The target is a DUF86 domain-containing protein.

Target sequence: MKDDRVYLQHIVECLDAIADYTSEGRDRFLADRKTQKATLRDLQELAESTQRRSSELKGRHADLPWAAITGFRNVLVHDYLGISLSRVWDITQRDLPTLRAAVVLMLAETQSRGPTG

Starting minibinder: MSVEQKISRAKMAVDFGVAMAEYAANNDLDDAEDKKEAAKKDWKELEKILKKNLGEEKAEEYKKEQFSFLQ

The two are predicted to dock like this:
Amino acid sequence: MKDDRVYLQHIVECLDAIADYTSEGRDRFLADRKTQKATLRDLQELAESTQRRSSELKGRHADLPWAAITGFRNVLVHDYLGISLSRVWDITQRDLPTLRAAVVLMLAETQSRGPTG
Amino acid sequence: MSVEQKISRAKMAVDFGVAMAEYAANNDLDDAEDKKEAAKKDWKELEKILKKNLGEEKAEEYKKEQFSFLQ
Repeated sequence: MKDDRVYLQHIVECLDAIADYTSEGRDRFLADRKTQKATLRDLQELAESTQRRSSELKGRHADLPWAAITGFRNVLVHDYLGISLSRVWDITQRDLPTLRAAVVLMLAETQSRGPTG
Repeated sequence: MSVEQKISRAKMAVDFGVAMAEYAANNDLDDAEDKKEAAKKDWKELEKILKKNLGEEKAEEYKKEQFSFLQ
């Protein structure tokens, strides 16, 4: 099983890509299907990578909504057209910066302790 | 952890919960009521944090802006 650090780094890469995709504003995101698909793809990869985190890491950050993120990933895999693009936009702007800050803390924790499995 | 971080994480829980509850309701899924109740619990936790740290007026402003689905 891969090191938590590998998955946490991938989450940051996805977050930064999504920030770039959404940088031209809400109206552009809602009108541009290419931007929407890129954002949804990286949200799926990000959410999948959070599922692969160790139970110990998730326990230290239990206030994050891990179960809801898993549910969000499942919708993205099976029925991405059924989720509201306005909700996706809101999540990218309101919540992904919060997730990014949390993942940075997790990375610092794993660097000080070494690989976990 | 700072007050801003506590608020931000609690908001994230509400936002994801609302998104999943809305999806479940719009698609008539069997767990739609359970998801809506979970989102309401997430909102009550956020409301508690907002009232304690920012006062009732700020909590009500956020409720008006964010709560329409959970009414």

Every structure and binding outcome here is a computed prediction, with no experimental measurement behind it.

What do phenylalanine in place of Tyr23 and arginine in place of Tyr62 do to the binder's affinity?

Prediction: They lower it sharply, and no reliable complex emerges. Tyr23, in the binder's first helix, lies against target Val75, Asp79 and Gly82 and hydrogen-bonds to Asp79, which phenylalanine cannot do. Tyr62, in the third helix, has no stable contact. Either mutation could be responsible, and the starting design remains the parent.

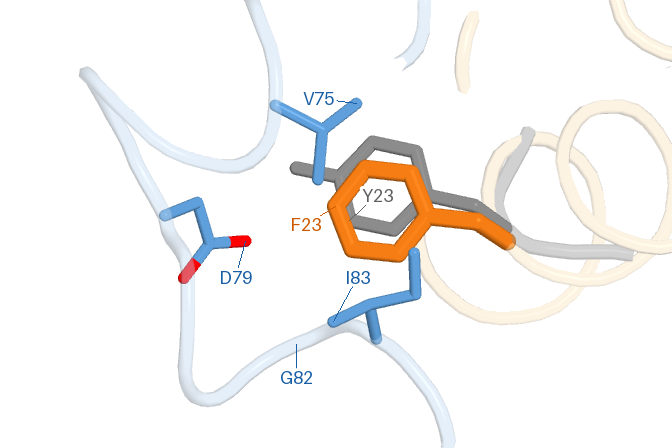
Phenylalanine in place of Tyr23, overlaid on the parent's pose near target Val75, Asp79 and Gly82, with the old side chain gray, the new one orange and target residues blue. Each close-up shows one of several predicted models, with close polar atoms joined by dashes; the description keeps to bonds found in a majority of the models.

What would you expect with tyrosine in place of the binder's Phe67?

Prediction: Stronger binding, probably. Phe67, in the third helix, makes no lasting contact, whereas tyrosine hydrogen-bonds to target Arg94. The added hydroxyl plausibly accounts for the gain. This design becomes the parent.

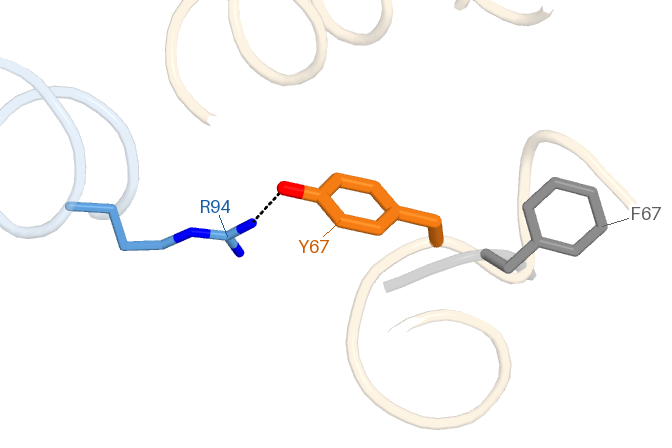
Tyrosine in place of Phe67, with target Arg94.

Is asparagine in place of the binder's Asp15 beneficial, detrimental or neutral?

Prediction: Neutral. In the first helix, Asp15 forms a salt bridge with target Arg94 but sits close to the like-charged Asp95. Asparagine gives up the bridge, removes the repulsion and hydrogen-bonds to Asp95, effects that may cancel. The parent stays.

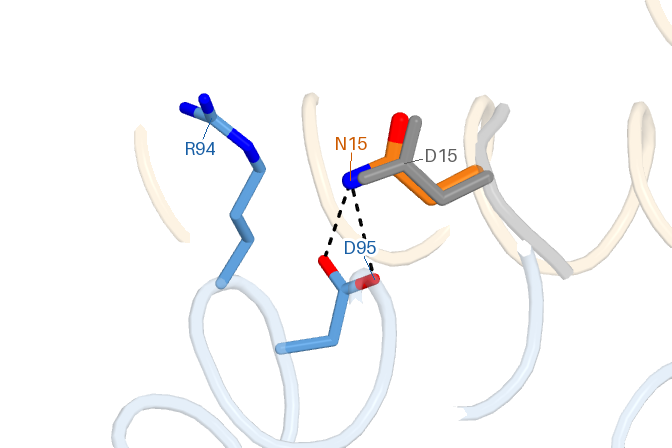
Asparagine in place of Asp15, with target Arg94 and Asp95.

How does affinity respond to histidine in place of Arg9 and tyrosine in place of Phe16, both in the binder's first helix?

Prediction: It falls steeply, and the binder shifts position. Arg9 pairs with target Asp63 and rests on Leu64, while histidine only grazes Leu81 and Ile83. Phe16 occupies a nonpolar patch of target Ala68, Ile69, Phe72 and Ile91, while tyrosine leaves Ile69, meets Val75 and hydrogen-bonds to Asp95. This design cannot separate the two effects, and neither mutation is kept.

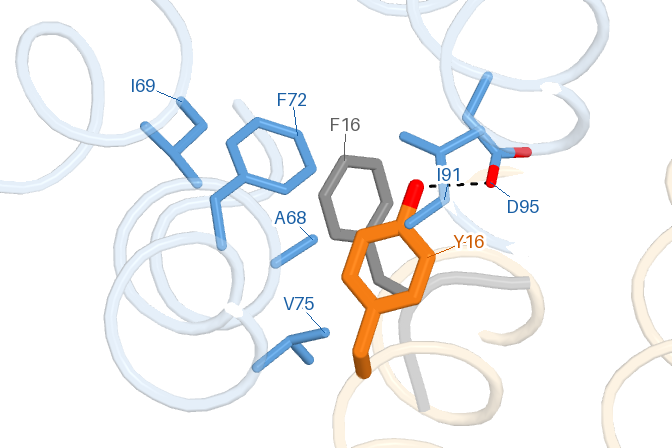
Tyrosine in place of Phe16, with target Ala68, Ile69, Phe72, Val75, Ile91 and Asp95.

What should happen with leucine in place of the binder's Phe16?

Prediction: Binding likely strengthens. Leucine retains the contacts with target Ala68, Ile69, Phe72 and Ile91, so a smaller nonpolar side chain may simply fit better. Other contacts adjust: binder Met1 and Arg9 settle against target Asp63, Met12 trades Thr98 for Ile69, and Met20 leaves Val75. This is the new parent.

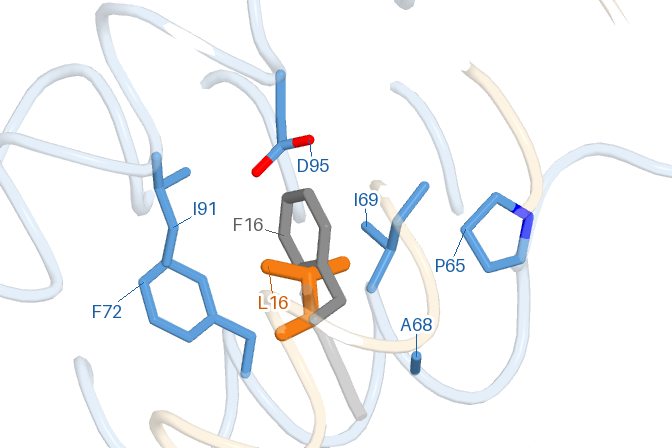
Leucine in place of Phe16, with target Ala68, Ile69, Phe72 and Ile91.

Which label suits valine in place of the binder's Ala13: beneficial, detrimental or neutral?

Prediction: Strongly detrimental. Ala13, in the first helix, sits against target Pro65. With valine the binder docks differently, and this residue merely brushes target Ile83 and Arg87. There may be too little room beside Pro65 for a branched side chain. Alanine stays.

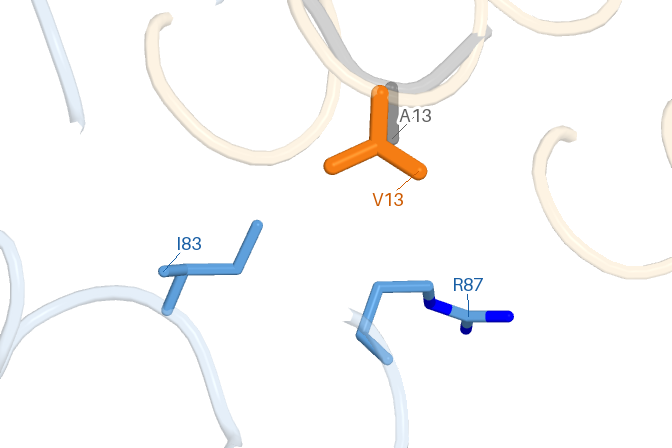
Valine in place of Ala13, with the parent overlaid on the new pose near target Ile83 and Arg87.

What does tyrosine in place of the binder's Leu29 do to affinity?

Prediction: It lowers it greatly. Leu29 lies in a loop with no consistent target contact. Tyrosine meets target Thr98 and Ala101, but in a different binding arrangement, so these contacts do not simply add to the existing interface. The parent is unchanged.

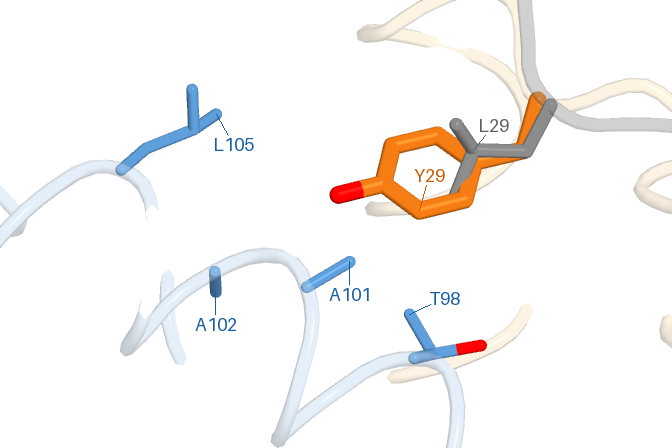
Tyrosine in place of Leu29, with the parent overlaid on the new pose near target Thr98 and Ala101.

What would you expect from a binder with aspartate in place of Tyr23 and tyrosine in place of Leu29?

Prediction: Much weaker binding, with no dependable pose. Aspartate removes the ring that covers target Val75 and Gly82 and could bring a negative charge near Asp79. However, the loop mutation is very damaging alone, so aspartate's share is unknown. Both are dropped.

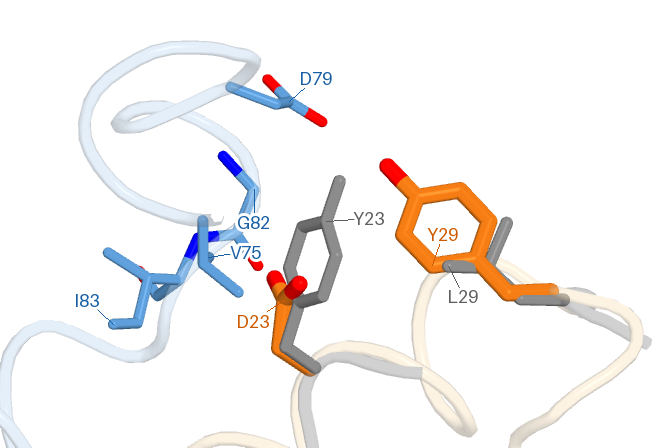
Aspartate in place of Tyr23 and tyrosine in place of Leu29, overlaid on the parent's pose near target Val75, Asp79 and Gly82.

Choose a label for glycine in place of the binder's Ser8: beneficial, detrimental or neutral?

Prediction: Detrimental, by a wide margin. Ser8, in the first helix, rests on target Thr98, which glycine scarcely reaches, while binder Ala19 picks up target Phe72. Glycine can loosen a helix, but these small contact changes do not explain so large a loss. The parent stands.

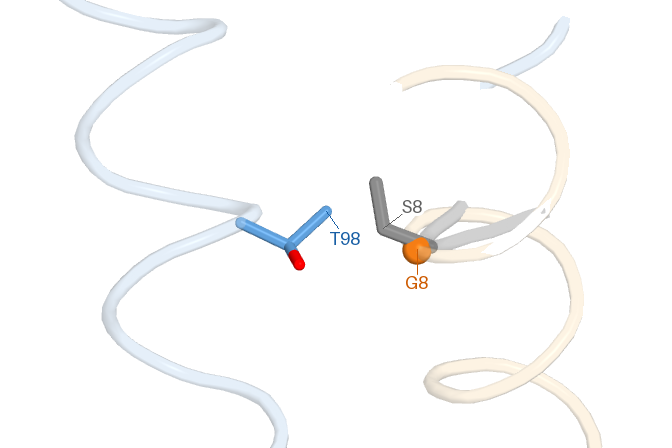
Glycine in place of Ser8, with target Thr98.

How does arginine in place of the binder's Lys11 affect affinity?

Prediction: Affinity holds about steady. Lys11, in the first helix, puts a positive charge near target Arg94. Arginine adds a hydrogen bond to that residue's backbone but keeps the like charges together, which may limit any benefit. It is not adopted.

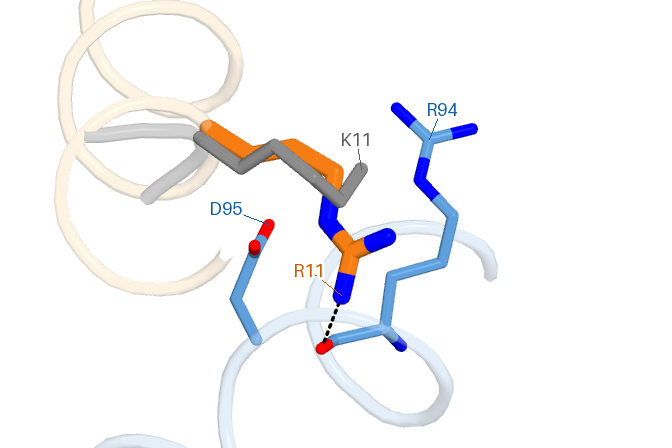
Arginine in place of Lys11, with target Arg94 and Asp95.

What would you anticipate with tyrosine in place of the binder's Leu16?

Prediction: Far weaker binding, in an altered pose. Tyrosine still touches target Ala68, Phe72 and Ile91, but again loses Ile69 and hydrogen-bonds to Asp95. Since both phenylalanine and leucine are accommodated here, the extra length and polarity of the hydroxyl probably disturb the fit. Leucine stays.

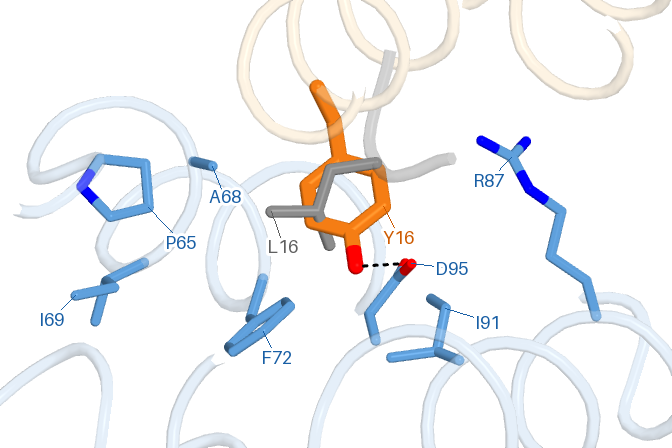
Tyrosine in place of Leu16, with target Ala68, Ile69, Phe72, Ile91 and Asp95.

Would you call aspartate in place of the binder's Glu22 beneficial, detrimental or neutral?

Prediction: Severely detrimental, leaving no credible pose. Glu22, in the first helix, lies along target Arg87 and forms a salt bridge with it. Aspartate has the same charge but is one carbon shorter, which suggests that reach matters. Glutamate is retained.

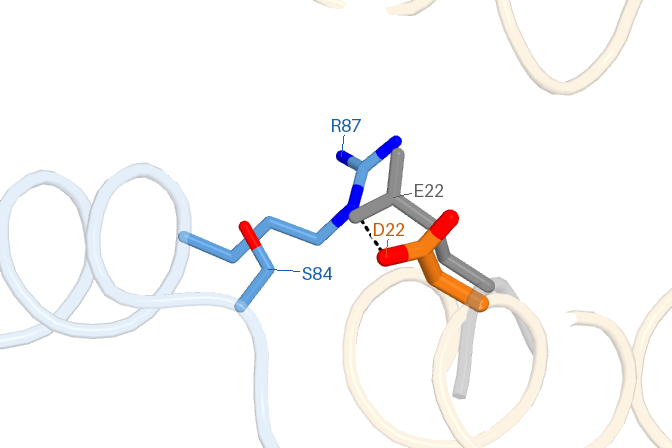
Aspartate in place of Glu22, with target Ser84 and Arg87.

What does tyrosine in place of the binder's Gln66 do to affinity?

Prediction: It lowers it. Gln66, in the third helix, hydrogen-bonds to target Arg94, whereas tyrosine only leans against it. Binder Lys11 gains contacts with Arg94 and a salt bridge to target Asp95, apparently too little to compensate. The parent carries on.

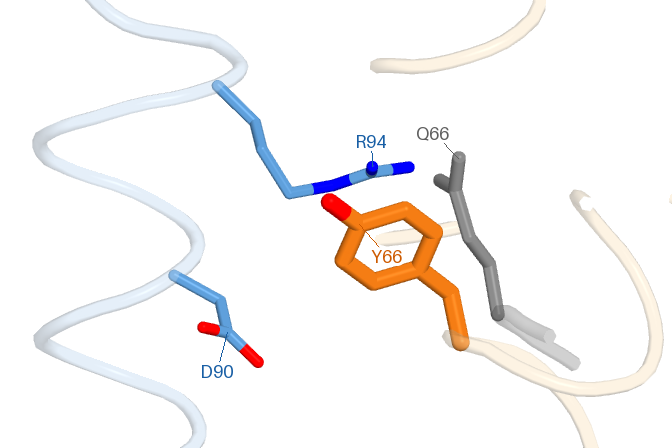
Tyrosine in place of Gln66, with target Asp90 and Arg94.

What would you expect with alanine in place of the binder's Gln5?

Prediction: Roughly unchanged binding. Gln5, early in the first helix, only skims target Leu105, and alanine makes no regular contact, so there seems little to lose. The parent is kept.

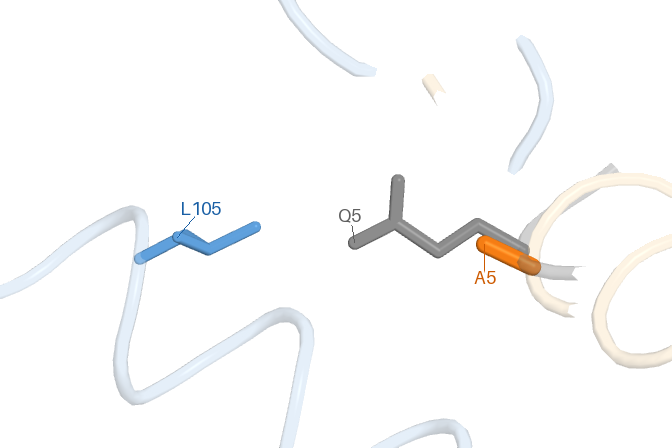
Alanine in place of Gln5, with target Leu105.

Are glycine in place of the binder's Ser8 and glutamine in place of its Lys11 together beneficial, detrimental or neutral?

Prediction: Beneficial. Glycine gives up serine's packing on target Thr98, only brushing it and Asp95. Glutamine lightly touches target Arg94 and Asp95, without lysine's like charge beside Arg94. Because glycine alone does badly in the same parent, glutamine makes the difference here, perhaps by easing repulsion, though it is never tried alone. The pair goes into the new parent.

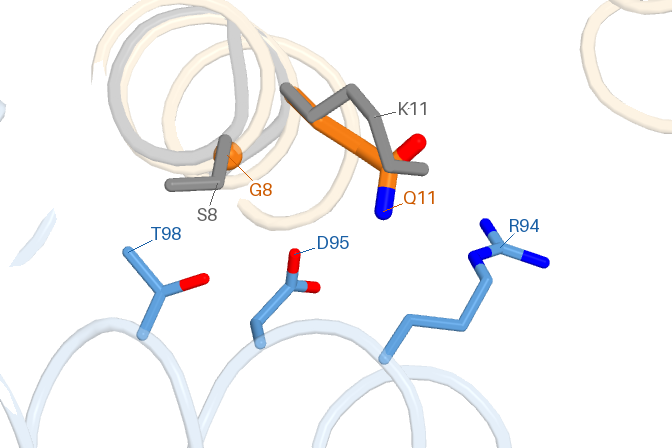
Glycine in place of Ser8 and glutamine in place of Lys11, with target Arg94, Asp95 and Thr98.

How does the binder's affinity respond to leucine in place of Gln11 and leucine in place of Ala13?

Prediction: It drops sharply, and no trustworthy complex forms. One mutation removes a polar group beside target Arg94 and Asp95, and the other adds bulk where alanine meets Pro65. Crowding would agree with the valine result at position 13, but either could contribute. Neither is kept.

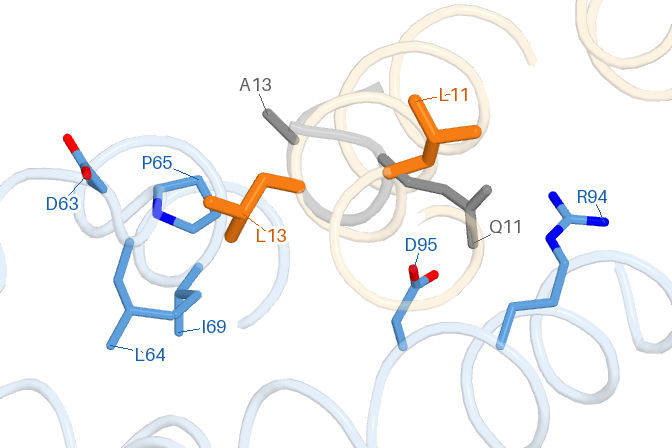
Leucine in place of both Gln11 and Ala13, overlaid on the parent's pose near target Pro65, Arg94 and Asp95.

What would you expect from a binder with tyrosine in place of Met12 and glutamate in place of Tyr67?

Prediction: Much weaker binding, with the pose unresolved. Met12, in the first helix, nestles among target Pro65, Ile69, Asp95 and Leu99, its backbone hydrogen-bonded to Asp95, and a rigid ring may not fit there. Tyr67 by now has only glancing contact with target Arg94. The loss cannot be assigned to one mutation, and the parent stands.

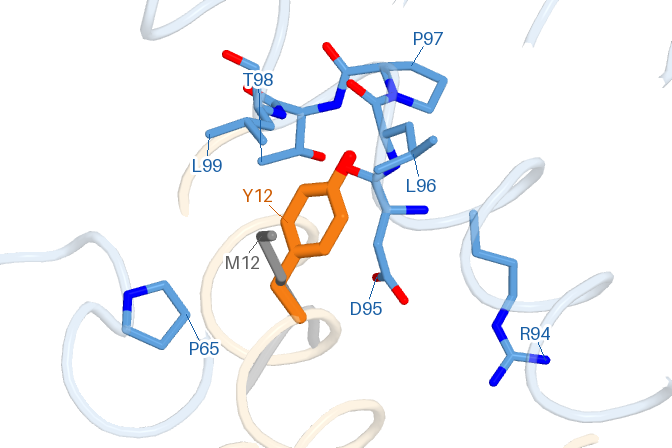
Tyrosine in place of Met12, overlaid on the parent's pose near target Pro65, Asp95 and Leu99.

The best design carries glycine in place of Ser8, glutamine in place of Lys11, leucine in place of Phe16 and tyrosine in place of Phe67. It is predicted to bind far better than the starting design, with a confidently modelled interface.

Final sequence: MSVEQKIGRAQMAVDLGVAMAEYAANNDLDDAEDKKEAAKKDWKELEKILKKNLGEEKAEEYKKEQYSFLQ

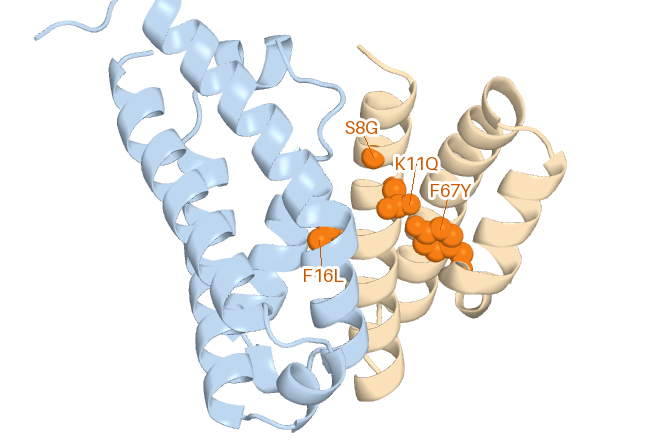
The final complex, with the target pale blue, the binder pale orange and side chains that differ from the start as orange spheres.

The predictions favor a binder whose first helix presents a closely fitting nonpolar face. Position 16 does best with leucine against target Ala68, Ile69, Phe72 and Ile91, and position 13 suits a small alanine against Pro65. Binder Met12, Met20 and Tyr23 extend this face and Arg9 meets target Asp63 and Leu64, although none of them is tested alone.

Around that face, the predictions favor glutamate at binder position 22 to reach target Arg87, and glutamine at 66 and tyrosine at 67 near target Arg94. Neutral glutamine at 11 is favored in combination with Gly8, while position 15 accepts aspartate or asparagine. They argue against tyrosine at 16, 29 or 66, added bulk at 13, a shorter acid at 22, and glycine at 8 while lysine remains at 11.